The target is an HPt domain-containing protein from Pezizomycotina.

Target sequence: MDDDEEEREFSKSIVFGFFEQAEQTFEEMKEALDKSDLAALASLGHFLKGSSATLGLTKVKDSCERIQHFGQKKDESGTVDEPDAAVCLKRIRETLKEVKEQYQEVEGVLRKFYA

Starting antibody Fv, each chain numbered sequentially: VH: EVQLVESGGGLIQPGGSLRLSCAASGLTISKNAMSWVRQAPGKGLEWVSVISGSGDTYYADSVKGRFTISRDNSKNTLYLQMNSLRAEDTAVYYCARLGLILDSWGQGTLVTVSS VL: DIQMTQSPSSLSASVGDRVTITCQASQDISDYLNWYQQKPGKAPKLLIYDATSLQTGVPSRFSGSGSGTDFTFTISSLQPEDIATYYCQQLFSFPRTFGQGTRLEIK

Predicted starting complex, target first:
Amino acid sequence: MDDDEEEREFSKSIVFGFFEQAEQTFEEMKEALDKSDLAALASLGHFLKGSSATLGLTKVKDSCERIQHFGQKKDESGTVDEPDAAVCLKRIRETLKEVKEQYQEVEGVLRKFYA
Amino acid sequence: EVQLVESGGGLIQPGGSLRLSCAASGLTISKNAMSWVRQAPGKGLEWVSVISGSGDTYYADSVKGRFTISRDNSKNTLYLQMNSLRAEDTAVYYCARLGLILDSWGQGTLVTVSS
Amino acid sequence: DIQMTQSPSSLSASVGDRVTITCQASQDISDYLNWYQQKPGKAPKLLIYDATSLQTGVPSRFSGSGSGTDFTFTISSLQPEDIATYYCQQLFSFPRTFGQGTRLEIK
Repeated sequence: MDDDEEEREFSKSIVFGFFEQAEQTFEEMKEALDKSDLAALASLGHFLKGSSATLGLTKVKDSCERIQHFGQKKDESGTVDEPDAAVCLKRIRETLKEVKEQYQEVEGVLRKFYA
Repeated sequence: EVQLVESGGGLIQPGGSLRLSCAASGLTISKNAMSWVRQAPGKGLEWVSVISGSGDTYYADSVKGRFTISRDNSKNTLYLQMNSLRAEDTAVYYCARLGLILDSWGQGTLVTVSS
Repeated sequence: DIQMTQSPSSLSASVGDRVTITCQASQDISDYLNWYQQKPGKAPKLLIYDATSLQTGVPSRFSGSGSGTDFTFTISSLQPEDIATYYCQQLFSFPRTFGQGTRLEIK
């Protein structure tokens, strides 16, 4: 993937674009939590799940999928209803903290790789 | 990697106006929440204003109605228009990306408001 | 506006000491609190986000704890390079206010 300078710069560009996208998405998730907007949170979770999956960031992807499910008023598996919106919001809040830590760990590793 | 370079500071009389600029490289102004933070000589940090990635703006009460944050996405540049300046506005002004988990800061530009 | 009150305003300690700085919010801010380090003549640097989470590259001697209104920042064993002013910042709501700062010096 990074066998020469041109390929390394292309992959670095994609990865650093993801870092900006992820930070923006986390800010939007916080705003949606402040507004108790479960639908927005499901959409944001789905969006970042796709981006994370494309880069093979399994922990981040799985956490974003859980946020998507909770925003859809489901349990973490996405197969059982959770009708209490307050419970869904609480679980999203906890999961958002986890995904930020998982993201920060991955970001640190990737920044060192491309340094 | 990320560089934020402020300019436009200087000496101005009370009641005057200044426009600060912050040129960014290594990050995209339109994709990040961008802030101005100031620090009076020998004093602590004071958050002044933010423009979100979506373009929403927020201000500290101390500057509301006098300062306007803006950006020019084609120039990747953040601005702070400061009107009706007062002595208590004397400070080093930092351009910053103050994300939930990422921070980037400029070197600061000094604004002195004095007769 | 949410007011952030840091204690102490300044602190003098010896290399190897455990250093503790506190930050109190005027209302519940959950865990939306960051800690920054600012060395003389330099811009601040984020050390801890979400009250307890260590930023990449920050030594493990730094830690944060608390939630709600009462937060603590700890340096477990002070090093000479830790001489700085430390700030808390709430990110719960706008304006995202800073504490007044704590200046840390070596005895």

Every structure and outcome here is a computed prediction, with nothing measured in the lab.

## Mutant 1

Light Phe92→Met changes a CDR-L3 residue whose backbone hydrogen-bonds to target Lys30. This mutant is predicted to bind worse, with no reliable pose. A backbone bond should survive the swap, so the contacts offer no explanation.

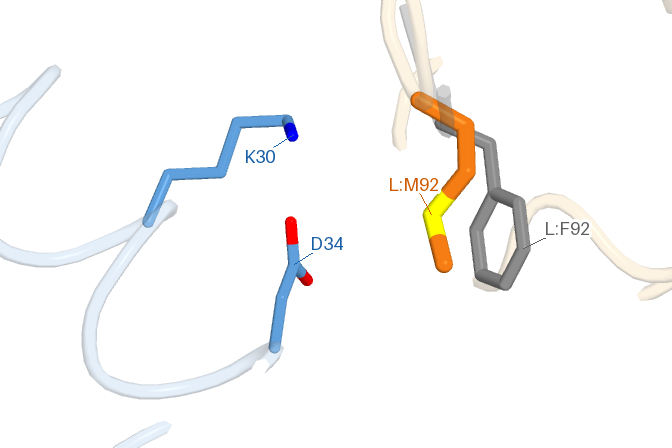
Light Phe92→Met with target Lys30 and Asp34; close-ups show old side chains gray, new ones orange and target residues blue. In every panel, a dashed line is a polar contact in that particular model; the text counts only contacts that most of the models share.

## Mutant 2

Heavy Gly99→Arg comes with light Tyr49→Arg and Thr56→Ser. The glycine grazes target Glu23 and Glu27, while the tyrosine packs against target Gln104 and the threonine hydrogen-bonds to it. The predicted verdict is impairment. The pose is uncertain, though arginine may crowd the glycine's space.

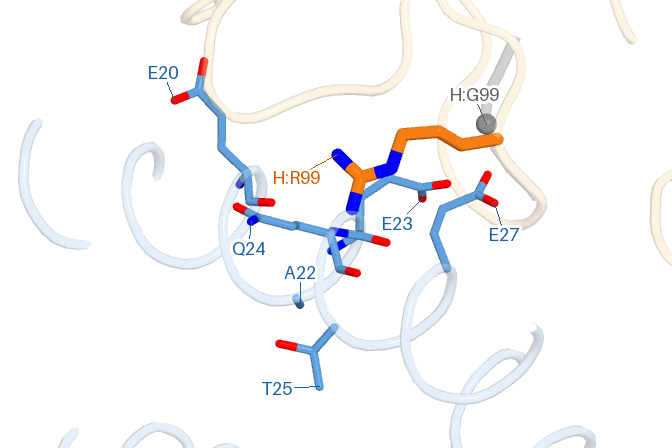
Heavy Gly99→Arg on the parent pose, with target Glu20, Glu23 and Glu27.

## Mutant 3

Heavy Ile101→Asp joins light Asp50→Gln and Thr56→Ser. The isoleucine rests on target Phe26, Lys100 and Tyr103, the aspartate pairs with Lys100, and the threonine bonds to Gln104. Together they impair predicted binding and leave no dependable pose. Burying a carboxylate and removing a salt bridge could both contribute.

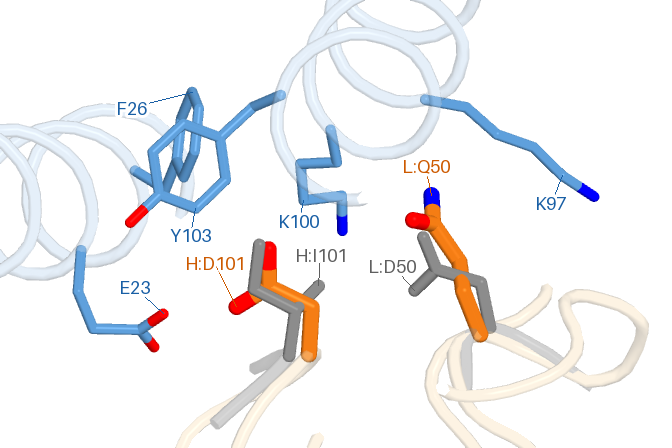
Heavy Ile101→Asp and light Asp50→Gln on the parent pose, with target Phe26, Lys100 and Tyr103.

## Mutant 4

Light Phe92→Glu revisits the backbone contact with target Lys30. Predicted affinity rises. The glutamate keeps that bond and adds a salt bridge to the same lysine, which methionine could not offer and which probably outweighs repulsion from target Asp34. This becomes the parent sequence.

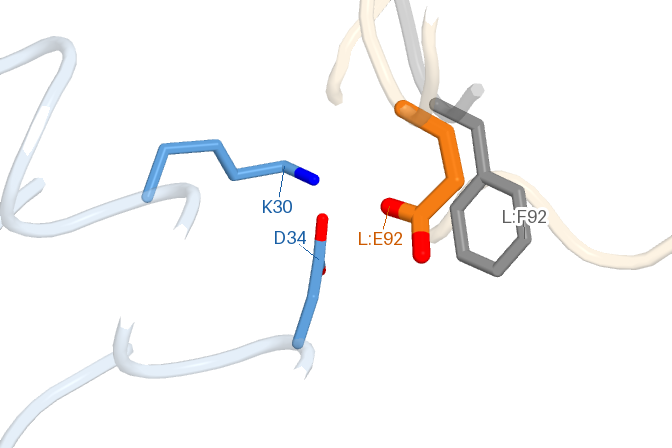
Light Phe92→Glu with target Lys30 and Asp34.

## Mutant 5

Heavy Ile101→Tyr and Leu102→Arg alter CDR-H3, where the isoleucine meets target Phe26, Lys100 and Tyr103, and the leucine meets Glu23. The modelled interface binds about the same, so the parent stays. Tyrosine packs on target Glu23, Phe26, Lys100 and Gln104, and arginine bridges Glu23 and Glu107. Nearby target Arg111 and a lost hydrogen bond from heavy Asn32 to target Glu20 may offset these gains.

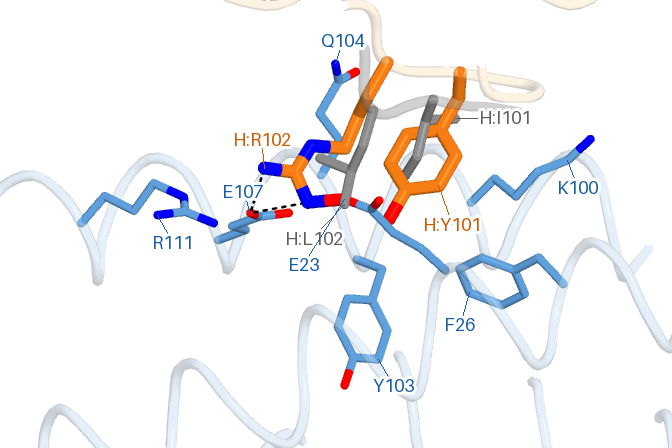
Heavy Ile101→Tyr and Leu102→Arg with target Glu23, Phe26, Glu107 and Arg111.

## Mutant 6

Light Ser30→Ile replaces a CDR-L1 residue with no lasting target contact. The prediction is severe impairment, without a trustworthy pose. The contacts do not say why.

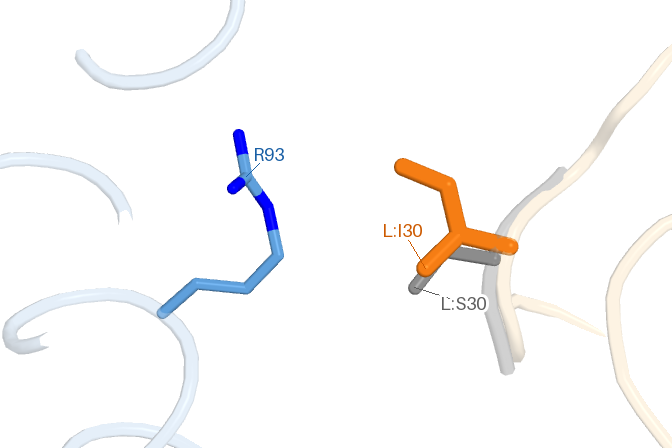
Light Ser30→Ile on the parent pose, with target Arg93.

## Mutant 7

Heavy Leu100→Ile changes a residue lying against target Phe26, Glu27 and Lys100, its backbone bonded to Glu23. It greatly impairs predicted binding, and no clear pose emerges. Branching nearer the backbone may suit this parent's loop poorly.

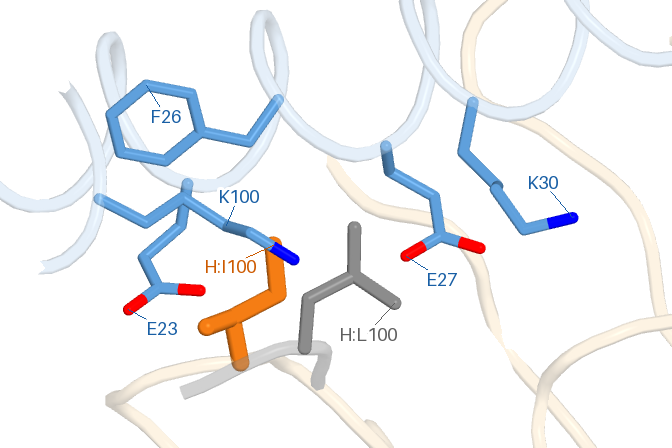
Heavy Leu100→Ile with target Glu23, Phe26, Glu27 and Lys100.

## Mutant 8

Heavy Ser52→Thr adds a methyl group in CDR-H2, where the serine only brushes target Glu31. Computed affinity falls sharply. The pose is unresolved, but there may be little room for a branched side chain.

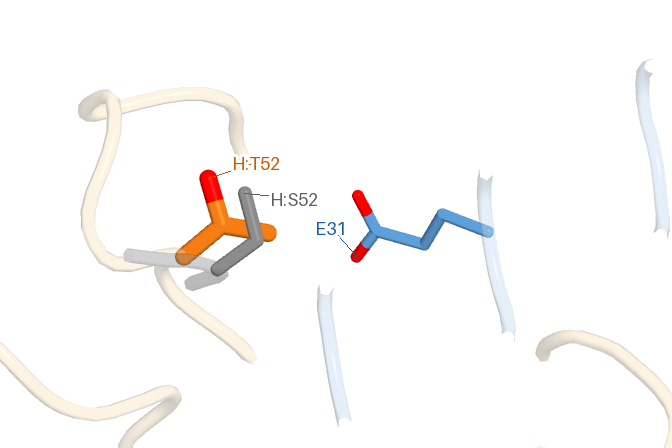
Heavy Ser52→Thr on the parent pose, with target Glu31.

## Mutant 9

Heavy Gly99→Pro accompanies light Tyr49→Asp and Thr56→Ser. The glycine skirts target Glu23 and Glu27, and both light residues contact Gln104. The mutant is predicted to bind far worse, with no settled pose. Proline could distort CDR-H3 and aspartate gives up aromatic packing, but neither is tested alone.

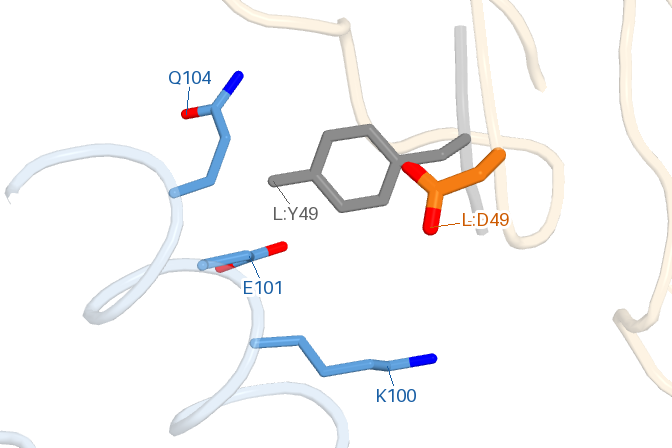
Light Tyr49→Asp on the parent pose, with target Lys100, Glu101 and Gln104.

## Mutant 10

Heavy Leu100→Ile and Leu102→Arg combine with light Ser30→Ile. Both leucines contact target Glu23, the first also Phe26, Glu27 and Lys100, while the serine has no steady partner. The predicted verdict is a large improvement, and all three enter the parent sequence.

Heavy Ile100 packs on target Phe26, Lys30 and Lys100, and its backbone bond moves to Glu27. Heavy Arg102 bridges target Glu23 and Glu107, light Ile30 grazes target Arg93, and light Glu92 loses its salt bridge. Each isoleucine alone was strongly unfavorable, so the mutations appear to depend on context, perhaps with arginine anchoring a reseated loop.

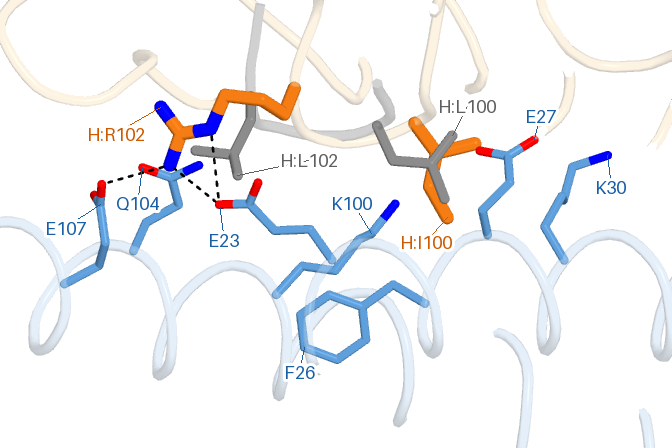
Heavy Leu100→Ile and Leu102→Arg with target Glu23, Phe26, Glu27 and Glu107.

## Mutant 11

Heavy Lys31→Arg comes with light Ser53→Arg and Gln55→Asn. The old residues touch target Gln24, Glu101 and Gln104, respectively. The trio has little effect on predicted binding and is not kept. Heavy Arg31 hydrogen-bonds to target Gln21 and Thr25 and bridges Glu28, while light Arg53 bridges target Glu101. Light Asn55 and Thr56 no longer bond to target Gln104, though light Tyr49 and Leu54 now do, so gains and losses may cancel.

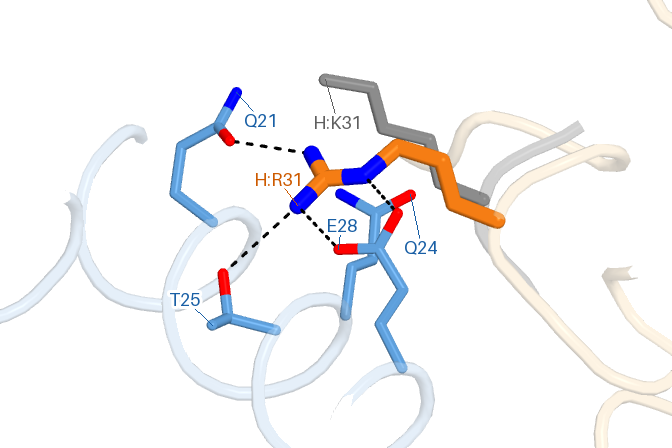
Heavy Lys31→Arg with target Gln21, Gln24, Thr25 and Glu28.

## Mutant 12

Heavy Lys31→Ile and light Arg96→His replace a lysine resting on target Gln24 and an arginine paired with target Glu27, close to Lys30. Predicted affinity drops steeply, leaving no credible pose. Removing two positive charges beside this acidic helix is a plausible cause.

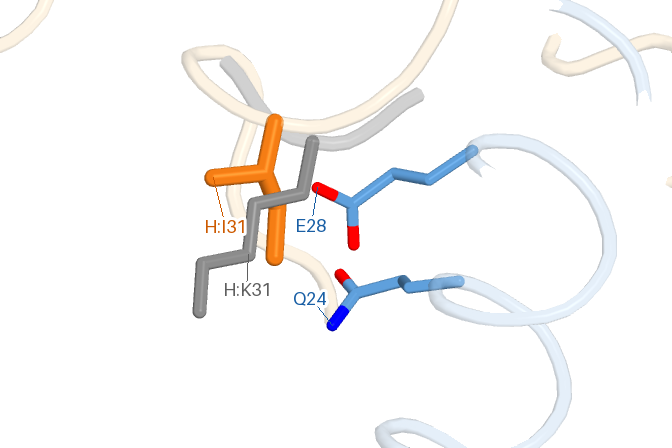
Heavy Lys31→Ile on the parent pose, with target Gln24 and Glu28.

## Mutant 13

Heavy Arg97→His and Ile100→Glu join light Tyr32→Trp. The arginine grazes target Glu23, the isoleucine packs on Phe26, Lys30 and Lys100, and the tyrosine on Lys30 and Arg93. The modelled interface binds far worse. Histidine bonds to target Glu27, tryptophan keeps tyrosine's partners, and glutamate bridges target Lys100. Pressing a carboxylate against target Phe26 and Glu27 may cost more than that bridge returns, though the mutations are not separated.

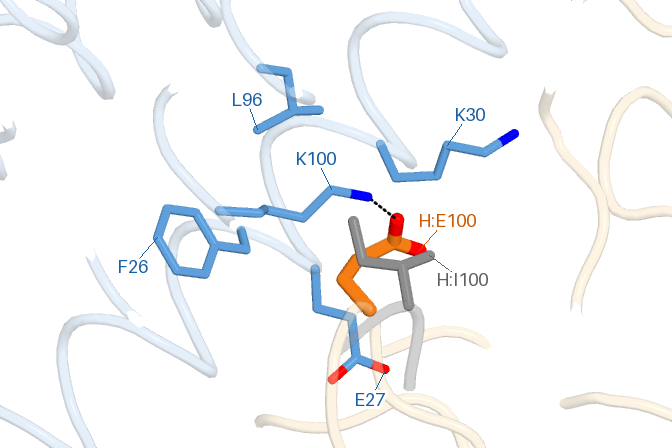
Heavy Ile100→Glu with target Phe26, Glu27, Lys30 and Lys100.

## Mutant 14

Heavy Ile100→Leu restores the original residue where isoleucine contacts target Phe26, Glu27, Lys30 and Lys100. The prediction is essentially no change, and isoleucine stays. Leucine keeps the backbone bond to target Glu27 and packs on Glu27 and Lys30, while light Glu92 regains its salt bridge. Mutant 10's gain therefore seems not to require isoleucine here.

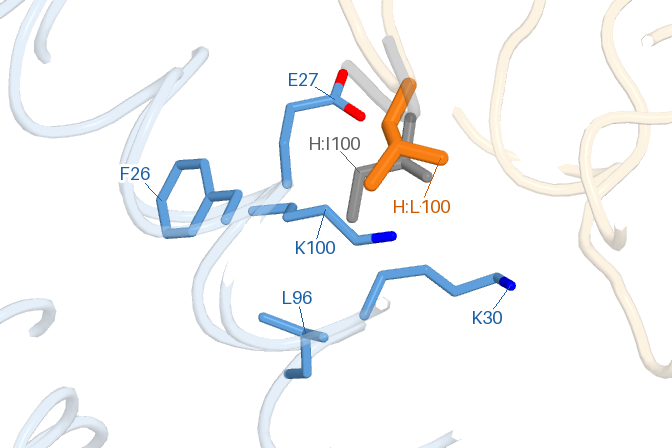
Heavy Ile100→Leu with target Phe26, Glu27, Lys30 and Lys100.

## Mutant 15

Heavy Ile101→Tyr is paired with light Ser53→Thr. The isoleucine touches target Glu23, Phe26, Lys100, Tyr103 and Gln104, and the serine bonds to Glu101. The pair improves predicted binding and passes into the parent sequence. Tyrosine keeps that packing and reaches target Glu107 with a hydrogen bond, while threonine retains serine's bond. The ring's reach is the likelier cause, but it is not isolated, and it brought no net gain in Mutant 5.

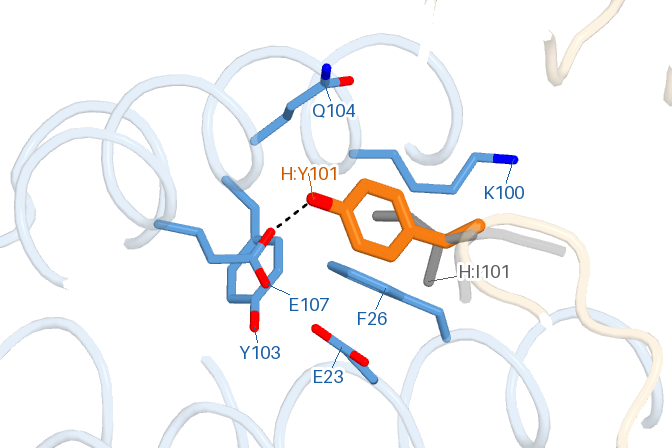
Heavy Ile101→Tyr with target Phe26, Tyr103, Gln104 and Glu107.

## Mutant 16

Heavy Ser52→Ile comes with light Asp31→Asn and Asp50→Ser. The serine skims target Glu31, and the aspartates pair with target Lys97 and Lys100, respectively. Computed affinity falls greatly, and the pose is indeterminate. Losing two salt bridges could explain it, as could branching at heavy position 52, echoing Mutant 8.

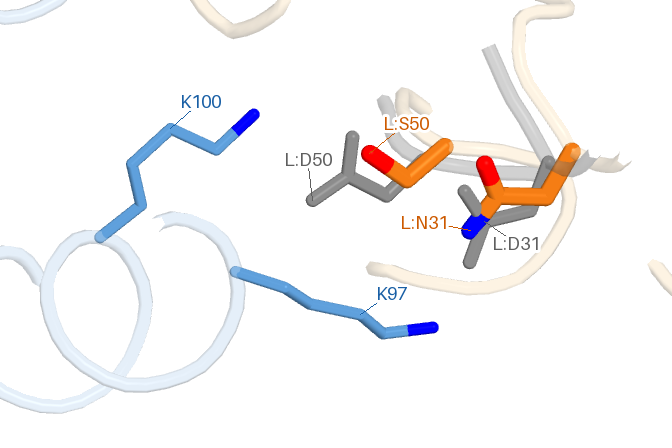
Light Asp31→Asn and Asp50→Ser on the parent pose, with target Lys97 and Lys100.

## Mutant 17

Heavy Tyr101→Lys replaces the ring spanning target Glu23, Phe26, Lys100, Tyr103, Gln104 and Glu107. This mutant is predicted to bind far worse. The pose shifts, and lysine bridges target Glu23 and Glu107 near Arg111 but abandons the other packing. Charge pairing apparently cannot replace that nonpolar contact.

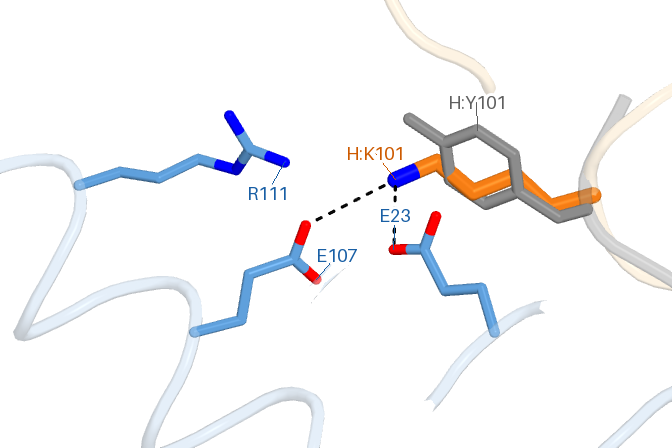
Heavy Tyr101→Lys with target Glu23, Glu107 and Arg111, the parent laid onto the new pose.

## What the predictions favor

The best design is Mutant 15, with a confidently modelled interface and predicted binding far better than the start. It carries heavy Leu100→Ile, Ile101→Tyr and Leu102→Arg, and light Ser30→Ile, Ser53→Thr and Phe92→Glu.

Final sequence: VH: EVQLVESGGGLIQPGGSLRLSCAASGLTISKNAMSWVRQAPGKGLEWVSVISGSGDTYYADSVKGRFTISRDNSKNTLYLQMNSLRAEDTAVYYCARLGIYRDSWGQGTLVTVSS VL: DIQMTQSPSSLSASVGDRVTITCQASQDIIDYLNWYQQKPGKAPKLLIYDATTLQTGVPSRFSGSGSGTDFTFTISSLQPEDIATYYCQQLESFPRTFGQGTRLEIK

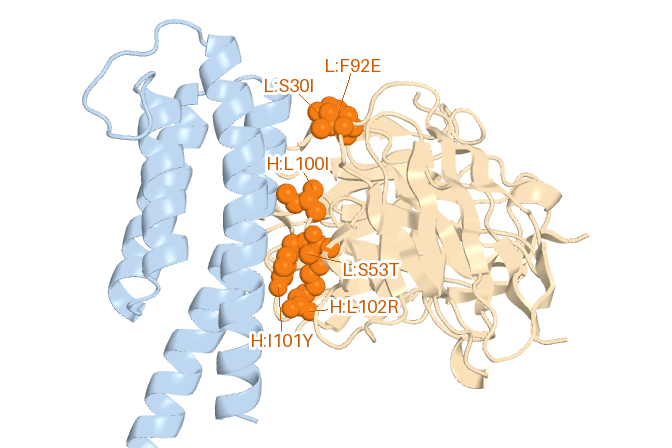
The final complex, target pale blue and binder pale orange, with side chains differing from the start as orange spheres.

The predictions favor a nonpolar center over target Phe26, Lys100 and Tyr103, with leucine or isoleucine at heavy position 100 and tyrosine, or otherwise isoleucine, at 101. Every mutant with a charge at either position fares worse.

Around that center, they favor complementary charges: heavy Arg102 toward target Glu23 and Glu107, light Asp31 and Asp50 toward target Lys97 and Lys100, and light Glu92 beside target Lys30. Light Tyr49, Thr53 and Thr56 supply hydrogen bonds to target Glu101 and Gln104.

Avoid branching at heavy Ser52 and, less certainly, replacing heavy Gly99 or removing the positive charges of heavy Lys31 and light Arg96. Extra salt bridges alone do not ensure better predicted binding, and a mutation's effect can depend on the others present.